# Pairing a minibinder with an exposed strand of a Paracoccus protein

An extended strand poses two chemical problems for a binder. Its backbone needs hydrogen-bond partners to replace water, and its nonpolar side chains need cover that does not push those partners away. The target here, a C-type lysozyme inhibitor domain-containing protein from Paracoccus, offers such a strand, rich in leucine and set beside a partly hydrophobic sheet.

Target sequence: MEQRMETLAGDAQDLGPRIRKAGPANPAVPLMKGSVMIRATVALLALSTPLLAEDLTLPLDPGVKAETITARYSCNGGAPFEVRYINAGENSLALVPVAGASRIFVSTVSASGARYVSGALEWWSKGDDATLIDTMDEAATQQCVAAPA

The starting design is a 70-residue minibinder: DELDEFTEEELEEFNNFELFQEFVSRLSGDVEVEIYDDPEGNPMLNVFFEVTRRQRRMIRALQREFERRQ

A model of the two together, with the target as the first chain:
């Protein structure tokens, strides 16, 4: 793809989907909404080990405007998937599907592009490209490119 | 202690987001995130986890720590 999704929507997120934001009109009930119920249902079906839905509410610094950016990738020619980037001031996260789970990655220092880590995994995005690195199995590294919406 | 996976220095020196980052860096399970303002206009990050009972106890202890620091 010649263009990144953010190029079409812009980095300021005035054009792209601001999906998954719980706006001021809905703070009273966000913990009871379908996401929690859906996640709990899926967790109970996954294994004989019970998985429980739980949430954690983290206050951000006053005046921080958190932004969510969604990008689509295809890795090693495979089926496209979405990665969500959450930028909250100087703190950034990436939600990357790994083995059927939306796994949370935490930003770390990077000289080039954006680098995120989750245990032994590293998600490195640069321009329209990204790499999913398994530091315990480097042969499983996946090369990813922007995919159409 | 439910927060025994953190050192006393981490609990004392880390801000809420740094504690959050350290905790979530240890997870591999499914996660969902929402961003909203509370009724007083404070920006909030809500993270949903599919976790074991042990991990749920840790999350609840972190939630109490965040509320204590406010």
């Amino acid at each position: 793809m010649e263009q990144r999704m953010e190029t079409l929507a812009g980095d300021a997120q005035d054009l792209g989907p601001r999906i998954r934001k719980a706006g001021p009109a809905n703070p009273a009930v966000p913990l009871m909404k379908g996401s929690v119920m859906i996640r709990a249902t899926v967790a109970l079906l996954a294994l004989s080990t019970p998985l429980l839905a739980e949430d954690l509410t983290l206050p951000l610094d006053p005046g921080v405007k958190a932004e969510t950016i969604t990008a689509r990738y295809s890795c090693n020619g495979g089926a496209p998937f979405e990665v969500r980037y959450i930028n909250a001031g100087e703190n950034s996260l990436a939600l990357v599907p790994v083995a059927g789970a939306s796994r949370i990655f935490v930003s770390t220092v990077s000289a080039s592009g954006a680098r995120y880590v989750s245990g032994a995994l590293e998600w490195w995005s640069k321009g329209d490209d990204a790499t999913l690195i398994d530091t315990m199995d480097e042969a499983a590294t996946q090369q990813c490119v922007a995919a159409p919406a | 202690d439910e927060l025994d996976e953190f050192t006393e220095e981490e609990l004392e020196e880390f801000n809420n987001f740094e504690l959050f980052q350290e905790f979530v860096s240890r997870l591999s399970g499914d996660v969902e995130v929402e961003i909203y303002d509370d009724p007083e206009g404070n920006p909030m990050l809500n993270v949903f986890f599919e976790v074991t009972r042990r991990q749920r106890r840790m999350i609840r202890a972190l939630q109490r720590e965040f509320e204590r620091r406010q």

All structures and binding outcomes described here are computed predictions, not measurements.

In the starting model, the binder's second strand pairs with the target backbone from Leu52 to Leu60, and its first strand bonds to target Ser102. Helices 2 and 3 close around target Leu56 and Leu58. Each round makes one or more swaps in the current lead, initially the starting design. Residues belong to the binder unless marked as the target's.

## Round 1: V31I/E34N/L45F

For V31I/E34N/L45F, the predicted result is a large loss of binding relative to the current lead. In the lead, Val31 rests on target Ile104, Leu45 lies against target Leu58, Leu60 and Leu93, and Glu34 has no steady contact. The variant cannot be placed reliably on the target. Enlarging two residues that also pair with the target backbone may crowd the interface, but no single swap can be blamed.

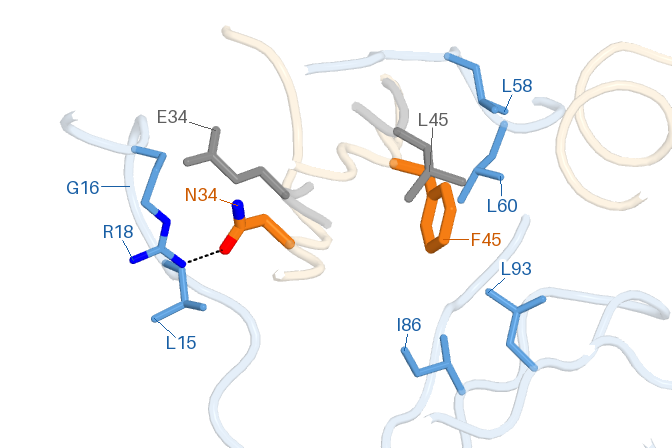
L45F and E34N, with old side chains gray, new ones orange and target residues, including Leu58, Leu60 and Leu93, blue. These views use one predicted model apiece and draw its polar contacts as dashes; the discussion ignores those that don't recur across predictions.

## Round 2: E34A/L45F

After E34A/L45F, predicted binding is reduced. Phe45 keeps the leucine's contacts and adds target Ile86, while Ala34 stays unengaged. Elsewhere, Asn16, Leu62 and Gln70 lose their hold on the target strand. The ring may fit at its neighbours' expense, although its effect is not isolated.

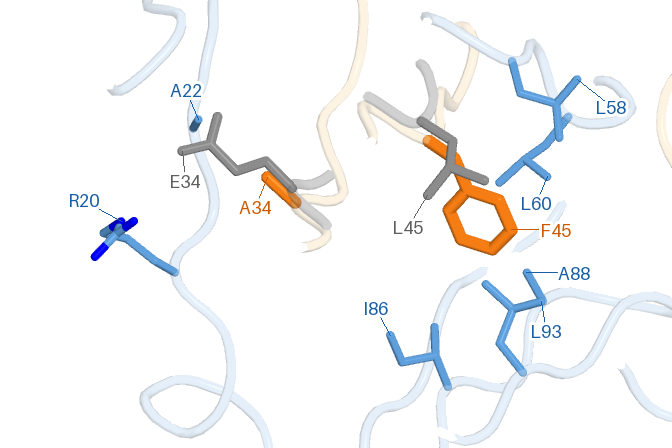
L45F and E34A, with target residues including Leu58, Leu60, Ile86 and Leu93.

## Round 3: L27Q/E34M/D38N

The computed binding verdict on L27Q/E34M/D38N is steady, so the lead stays. Loop residue Leu27 only grazes target Arg103 and Ser118, whereas Gln27 makes a backbone hydrogen bond to that serine. Positions 34 and 38 have no lasting contact before or after. Gains and losses elsewhere appear to cancel.

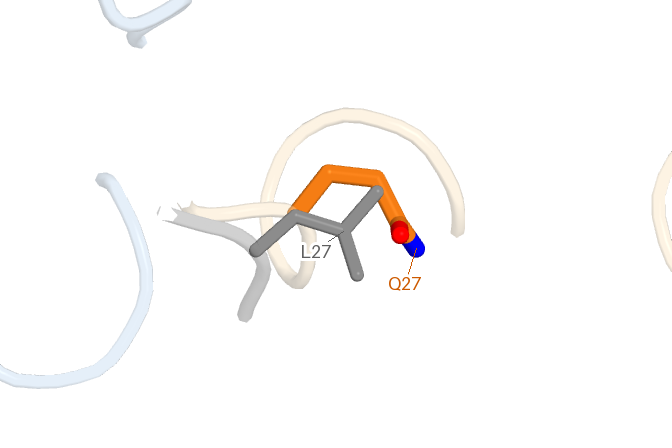
L27Q, with no target residue near enough to be drawn.

## Round 4: V24W

As for V24W, the binder is predicted to bind worse. Val24 in helix 2 sits against target Ile104. Tryptophan keeps that contact, bonds to the same residue's backbone and reaches target Arg103. However, the binder shifts, parting Asn16 from target Leu58 and ending Gln63's packing against target Thr57. The indole probably needs more room than this position offers.

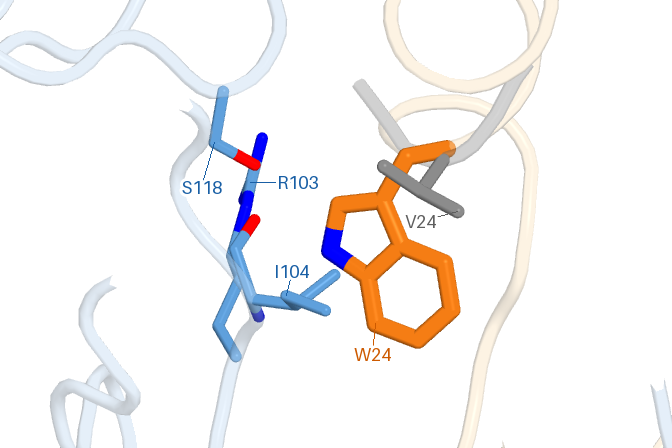
V24W beside target Arg103, Ile104 and Ser118, with the old binder laid onto the new pose.

## Round 5: E34K/L45I

The expected effect of E34K/L45I is neither stronger nor weaker binding, and neither swap is kept. Ile45 preserves the backbone bond to target Leu58 and still covers target Leu58 and Leu60, giving up target Leu93 as the pose adjusts. Lys34 finds no steady partner. An aliphatic side chain of leucine's size seems acceptable at position 45.

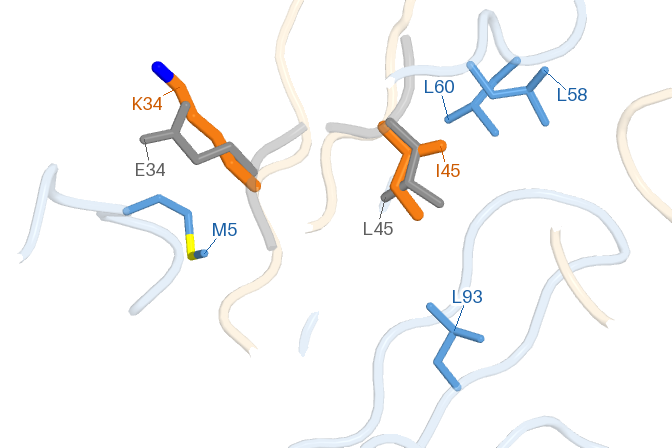
L45I and E34K with target Met5, Leu58, Leu60 and Leu93, the old binder laid onto the new pose.

## Round 6: L45N

Carrying L45N, the modelled complex appears far less stable than the current lead, and no dependable binding geometry emerges. Asparagine is close to leucine in size, but it would put a polar amide among target Leu58, Leu60 and Leu93, whose side chains offer no hydrogen bonds. This single swap suggests that position 45 must stay hydrophobic.

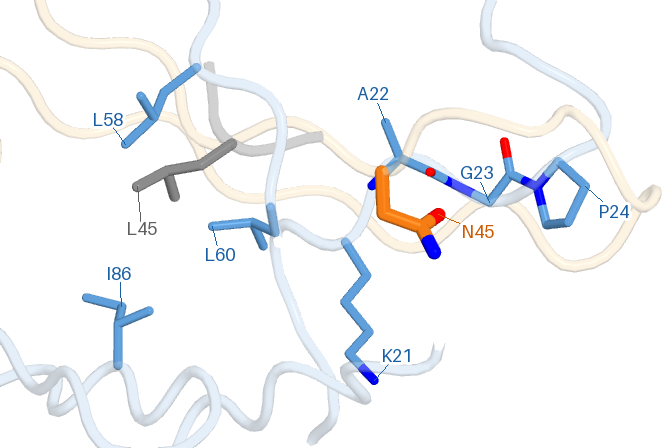
L45N laid onto the earlier design's pose, with target residues including Leu58, Leu60 and Ile86.

## Round 7: Q21W/L62A

For Q21W/L62A, the result is a predicted loss of binding against the current lead. Gln21 in helix 2 touches target Val106, and tryptophan adds target Leu58 and Ile104. In helix 3, alanine gives up Leu62's contact with target Leu56. The binder moves, and Gln63 loses its bond to the backbone of target Thr57. Either the added bulk or the lost cover could be responsible.

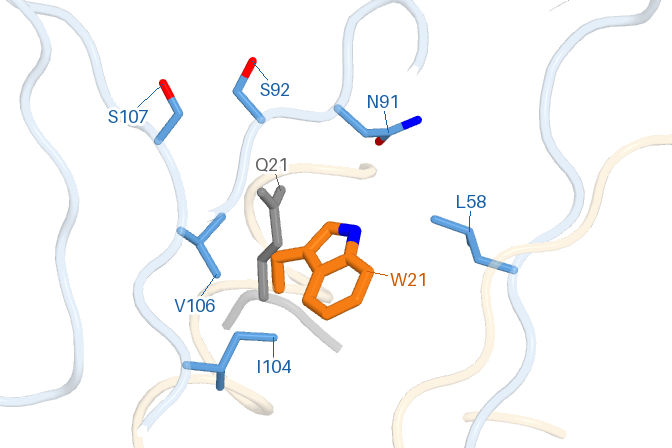
Q21W, with target residues including Leu58, Ile104 and Val106.

## Round 8: V51M

Modelled binding after V51M is reduced. Val51 secures the end of strand 2 through a backbone bond with target Leu52. Met51 lacks that bond and leans on target Glu54, while Phe49 leaves target Leu56 in the shifted pose. Valine's β-branched side chain favors an extended backbone, so methionine may let this end of the pairing fray.

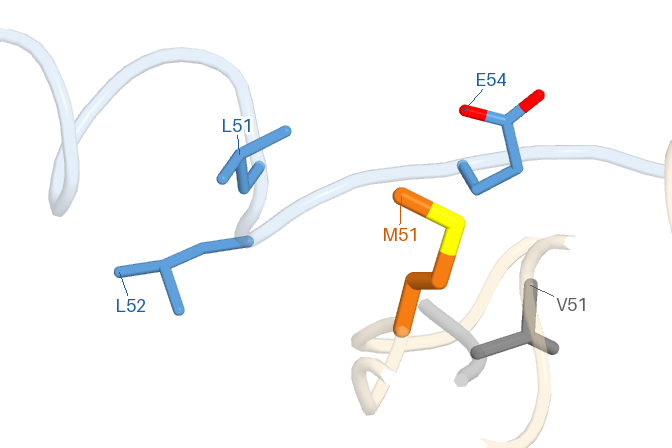
V51M beside target Leu51, Leu52 and Glu54.

## Round 9: Q63N

The predicted verdict on Q63N is improved binding, and this variant becomes the current lead. Gln63 in helix 3 lies against target Leu56 and Thr57 and bonds to the latter's backbone. Asn63, one methylene shorter, bonds to the backbones of both target Asp55 and Thr57 while still touching target Leu56. The pose adjusts, bringing Leu27 onto target Ile104 and Phe48 onto target Ala53. The shorter amide seems better placed to satisfy backbone groups that the strand pairing leaves free.

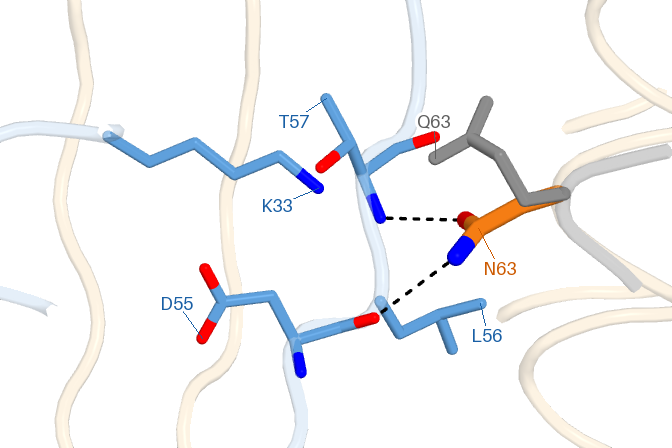
Q63N, with target residues including Asp55, Leu56 and Thr57.

## Round 10: F20V/F49Y/E50D

With F20V/F49Y/E50D, the binder ends up binding worse in the prediction. Phe20 in helix 2 spans target Leu56, Leu58 and Leu93, but valine reaches only the first. Tyr49 keeps the backbone bond with target Glu54 while trading target Leu56 for Ile104. Position 50 touches target Leu51 either way. Reduced cover of the leucines is a plausible cause, though the swaps are not separated.

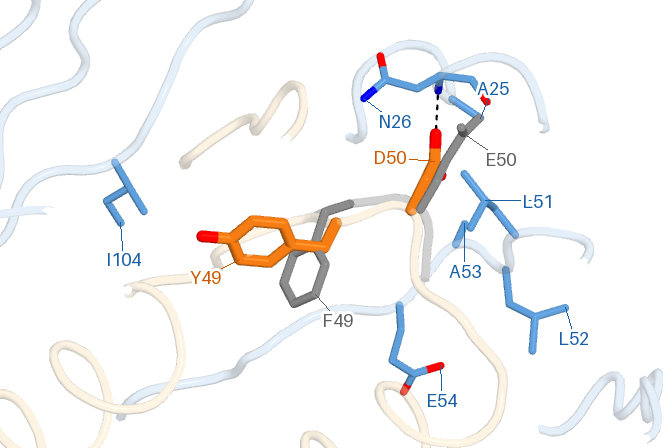
E50D and F49Y with target residues including Leu51, Glu54 and Ile104, the old binder laid onto the new pose.

## Round 11: R53Q/L62F/F66L

The expected effect of R53Q/L62F/F66L, all in helix 3, is weaker binding. Gln53 still meets target Leu52, and Phe62 still meets target Leu56. The clearest difference is at position 66, where phenylalanine covers target Leu56 through Pro59 and leucine touches only target Leu58. That hints at a need for the broad ring without clearing the other swaps.

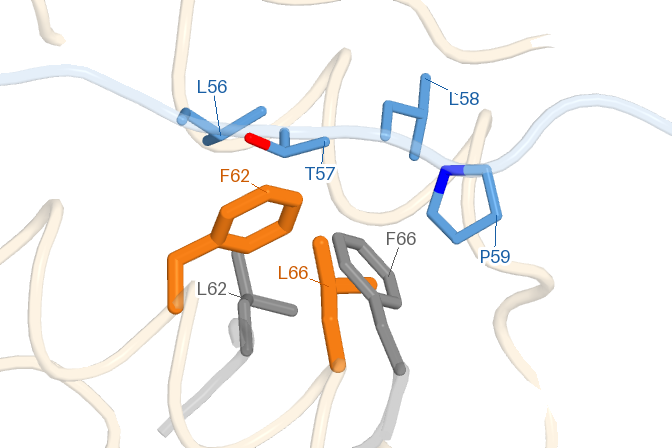
F66L and L62F beside target Leu56, Thr57, Leu58 and Pro59.

## Round 12: F17W/D37N

Carrying F17W/D37N, the modelled complex appears more stable than the current lead, and both swaps go forward. Phe17 in helix 2 touches target Leu58 and Asn91. Tryptophan extends this to target Ser92 and Leu93 and hydrogen-bonds to target Asn91, although Leu45 stops packing against target Leu58. A broad ring with an NH donor suits such a mixed surface. Position 37 has no steady contact in either form, so F17W is the likelier contributor, but it is not tested alone.

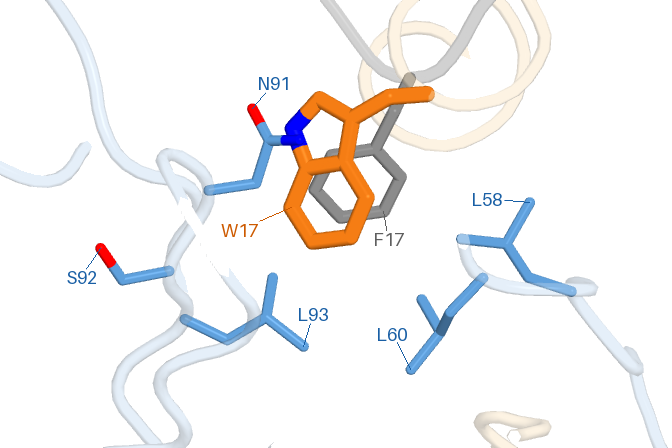
F17W among target Leu58, Leu60, Asn91, Ser92 and Leu93.

## Round 13: V31S/F66T

For V31S/F66T, the computed result is a large loss of binding relative to the current lead. Ser31 retains valine's backbone bond with target Ser102 and its contact with target Ile104. Thr66 keeps target Pro59 but loses target Leu58. The binder shifts, breaking helix 2's bonds to the backbones of target Ser107 and Gly119. Both swaps replace nonpolar surface with a small hydroxyl-bearing side chain, and either may be costly.

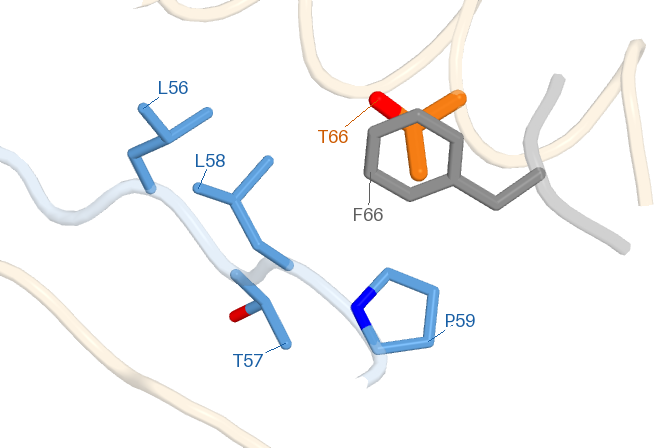
F66T beside target Leu56, Thr57, Leu58 and Pro59.

## Round 14: E50L

After E50L, predicted binding is essentially unchanged, and the lead stays. Glu50 in strand 2 only brushes target Leu51, Leu52 and Ala53, whereas leucine settles against target Leu51 and Ala53. Glu32 gains a salt bridge to target Arg84, but Trp17 loses its hydrogen bond to target Asn91. The extra packing seems to bring no net benefit.

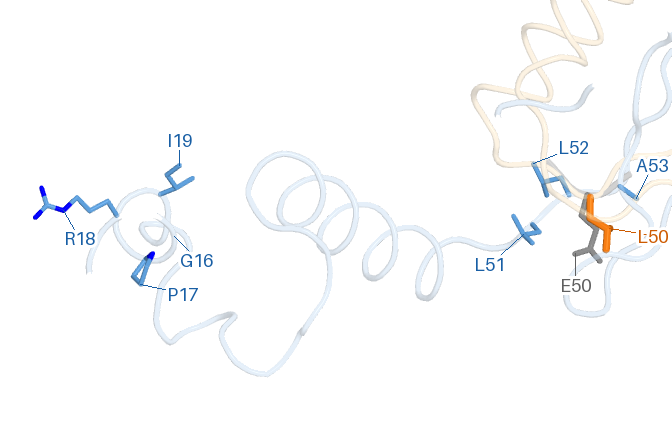
E50L, with target residues including Leu51, Leu52 and Ala53.

## Round 15: L27I/N46S

The computed binding verdict on L27I/N46S is steady, and neither swap is adopted. Ile27 loses the backbone bond to target Ser118 and only skims target Ile104. Ser46 keeps asparagine's hydrogen bond to target Thr57 but no longer rests on target Asp55. These lost contacts appear dispensable here.

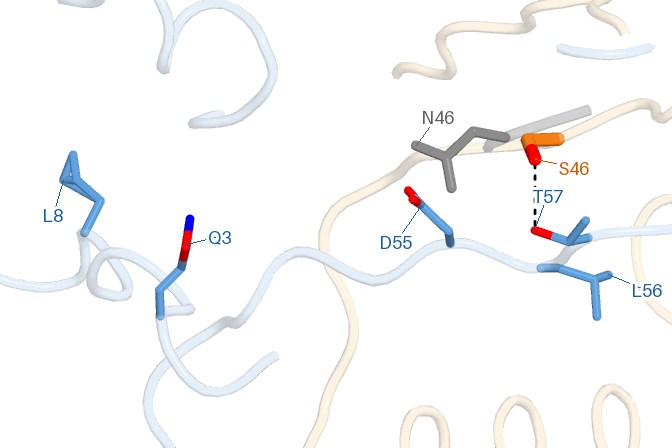
N46S, with target residues including Asp55, Leu56 and Thr57.

## Round 16: V31Y/E34Q

As for V31Y/E34Q, the binder is predicted to bind far worse. Tyr31 still touches target Ile104, but the backbone bond with target Ser102 is gone and the pose changes. Gln34 drops a contact that Glu34 makes with target Met5 in this lead. Position 34 accepts methionine and lysine in earlier rounds, so suspicion falls on the bulky tyrosine disturbing strand 1.

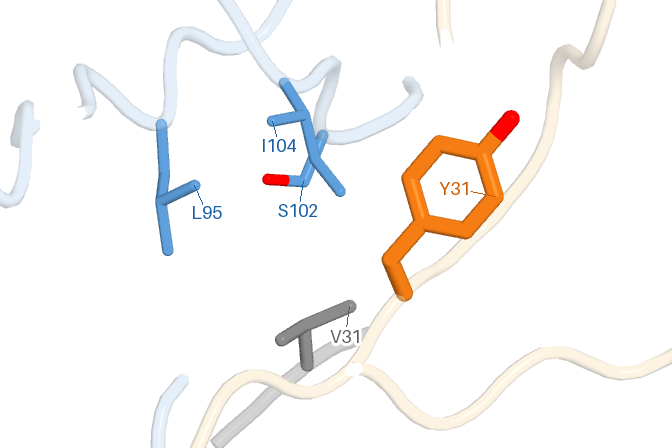
V31Y beside target Leu95, Ser102 and Ile104.

## Round 17: V47I

The expected effect of V47I is that binding gets weaker. Like valine, Ile47 in strand 2 pairs with the backbone of target Leu56 and touches target Ile104, so its own contacts do not explain the loss. Some contacts form elsewhere, while Phe23 leaves target Leu56 and Leu27 leaves target Ile104 and Ser118. The added carbon may disturb an already filled space.

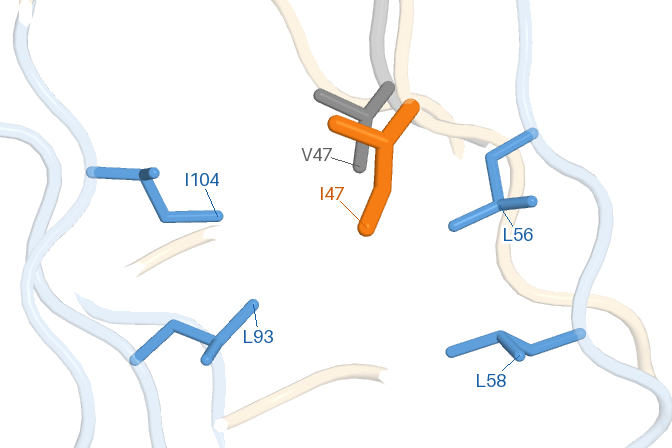
V47I among target Leu56, Leu58, Leu93 and Ile104.

## Round 18: Q21E/I35P/E50L

Carrying Q21E/I35P/E50L, the modelled complex appears more stable than the current lead, and all three swaps are kept. Glu21 stays on target Val106 without glutamine's bond to the backbone of target Ser107. Pro35 in strand 1 keeps target Ala66 but releases target Ile86, and Leu50 firms up a marginal contact with target Ala53. Elsewhere, Trp17 gains target Leu60 while losing its bond to target Asn91, and Phe20 gains target Ile104. E50L alone is neutral, so the gain presumably needs at least one of the other swaps, but the contacts give no clear explanation.

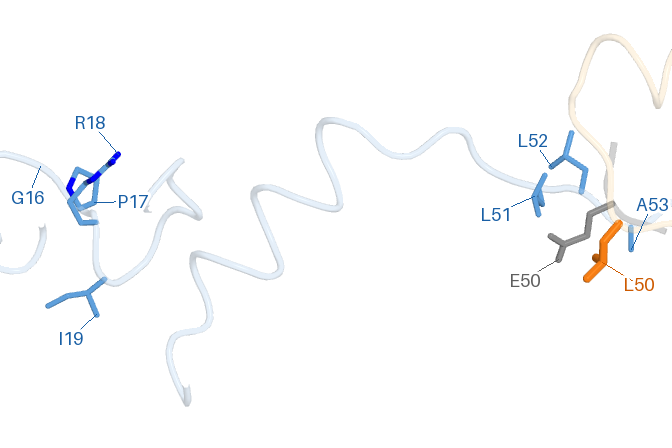
E50L, shown with target residues including Leu51, Leu52 and Ala53.

## The final design

The best design comes from round 18 and carries F17W/Q21E/I35P/D37N/E50L/Q63N. It is predicted to bind far better than the starting design, and its interface is modelled with confidence.

Final sequence: DELDEFTEEELEEFNNWELFEEFVSRLSGDVEVEPYNDPEGNPMLNVFFLVTRRQRRMIRALNREFERRQ

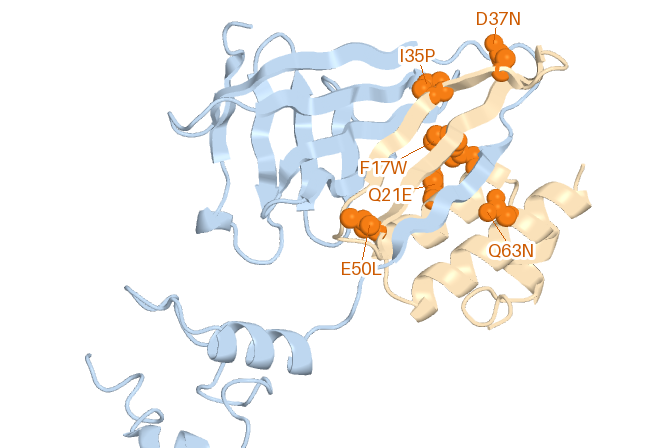
The whole final complex, with the target pale blue, the binder pale orange and side chains that differ from the start as orange spheres.

## What this target wants from a binder

The predictions favor continuous strand pairing, with Pro43, Leu45, Val47, Phe49 and Val51 bonded to the target backbone from Leu60 back to Leu52. They prefer leucine or isoleucine at position 45 and valine at 47 and 51. Valine also looks safest at 31, against target Ser102 and Ile104. Every variant replacing it fares far worse, though each carries other swaps.

Around the strands, the models favor aromatic cover for the target's leucines from Trp17, Phe20 and Phe66, a preference inferred from combined swaps. The one gain isolated to a single swap is a short amide at 63, bonding to the backbone of target Asp55 and Thr57. Positions 27, 34, 46 and 50 appear more permissive.

The predictions argue against a polar residue at 45, and probably an aromatic one. They also disfavor extra bulk at 24, 31 or 47, methionine at 51, and smaller side chains at 20 or 66. A larger residue that adds local contacts can still weaken predicted binding, so each swap is best judged across the whole interface.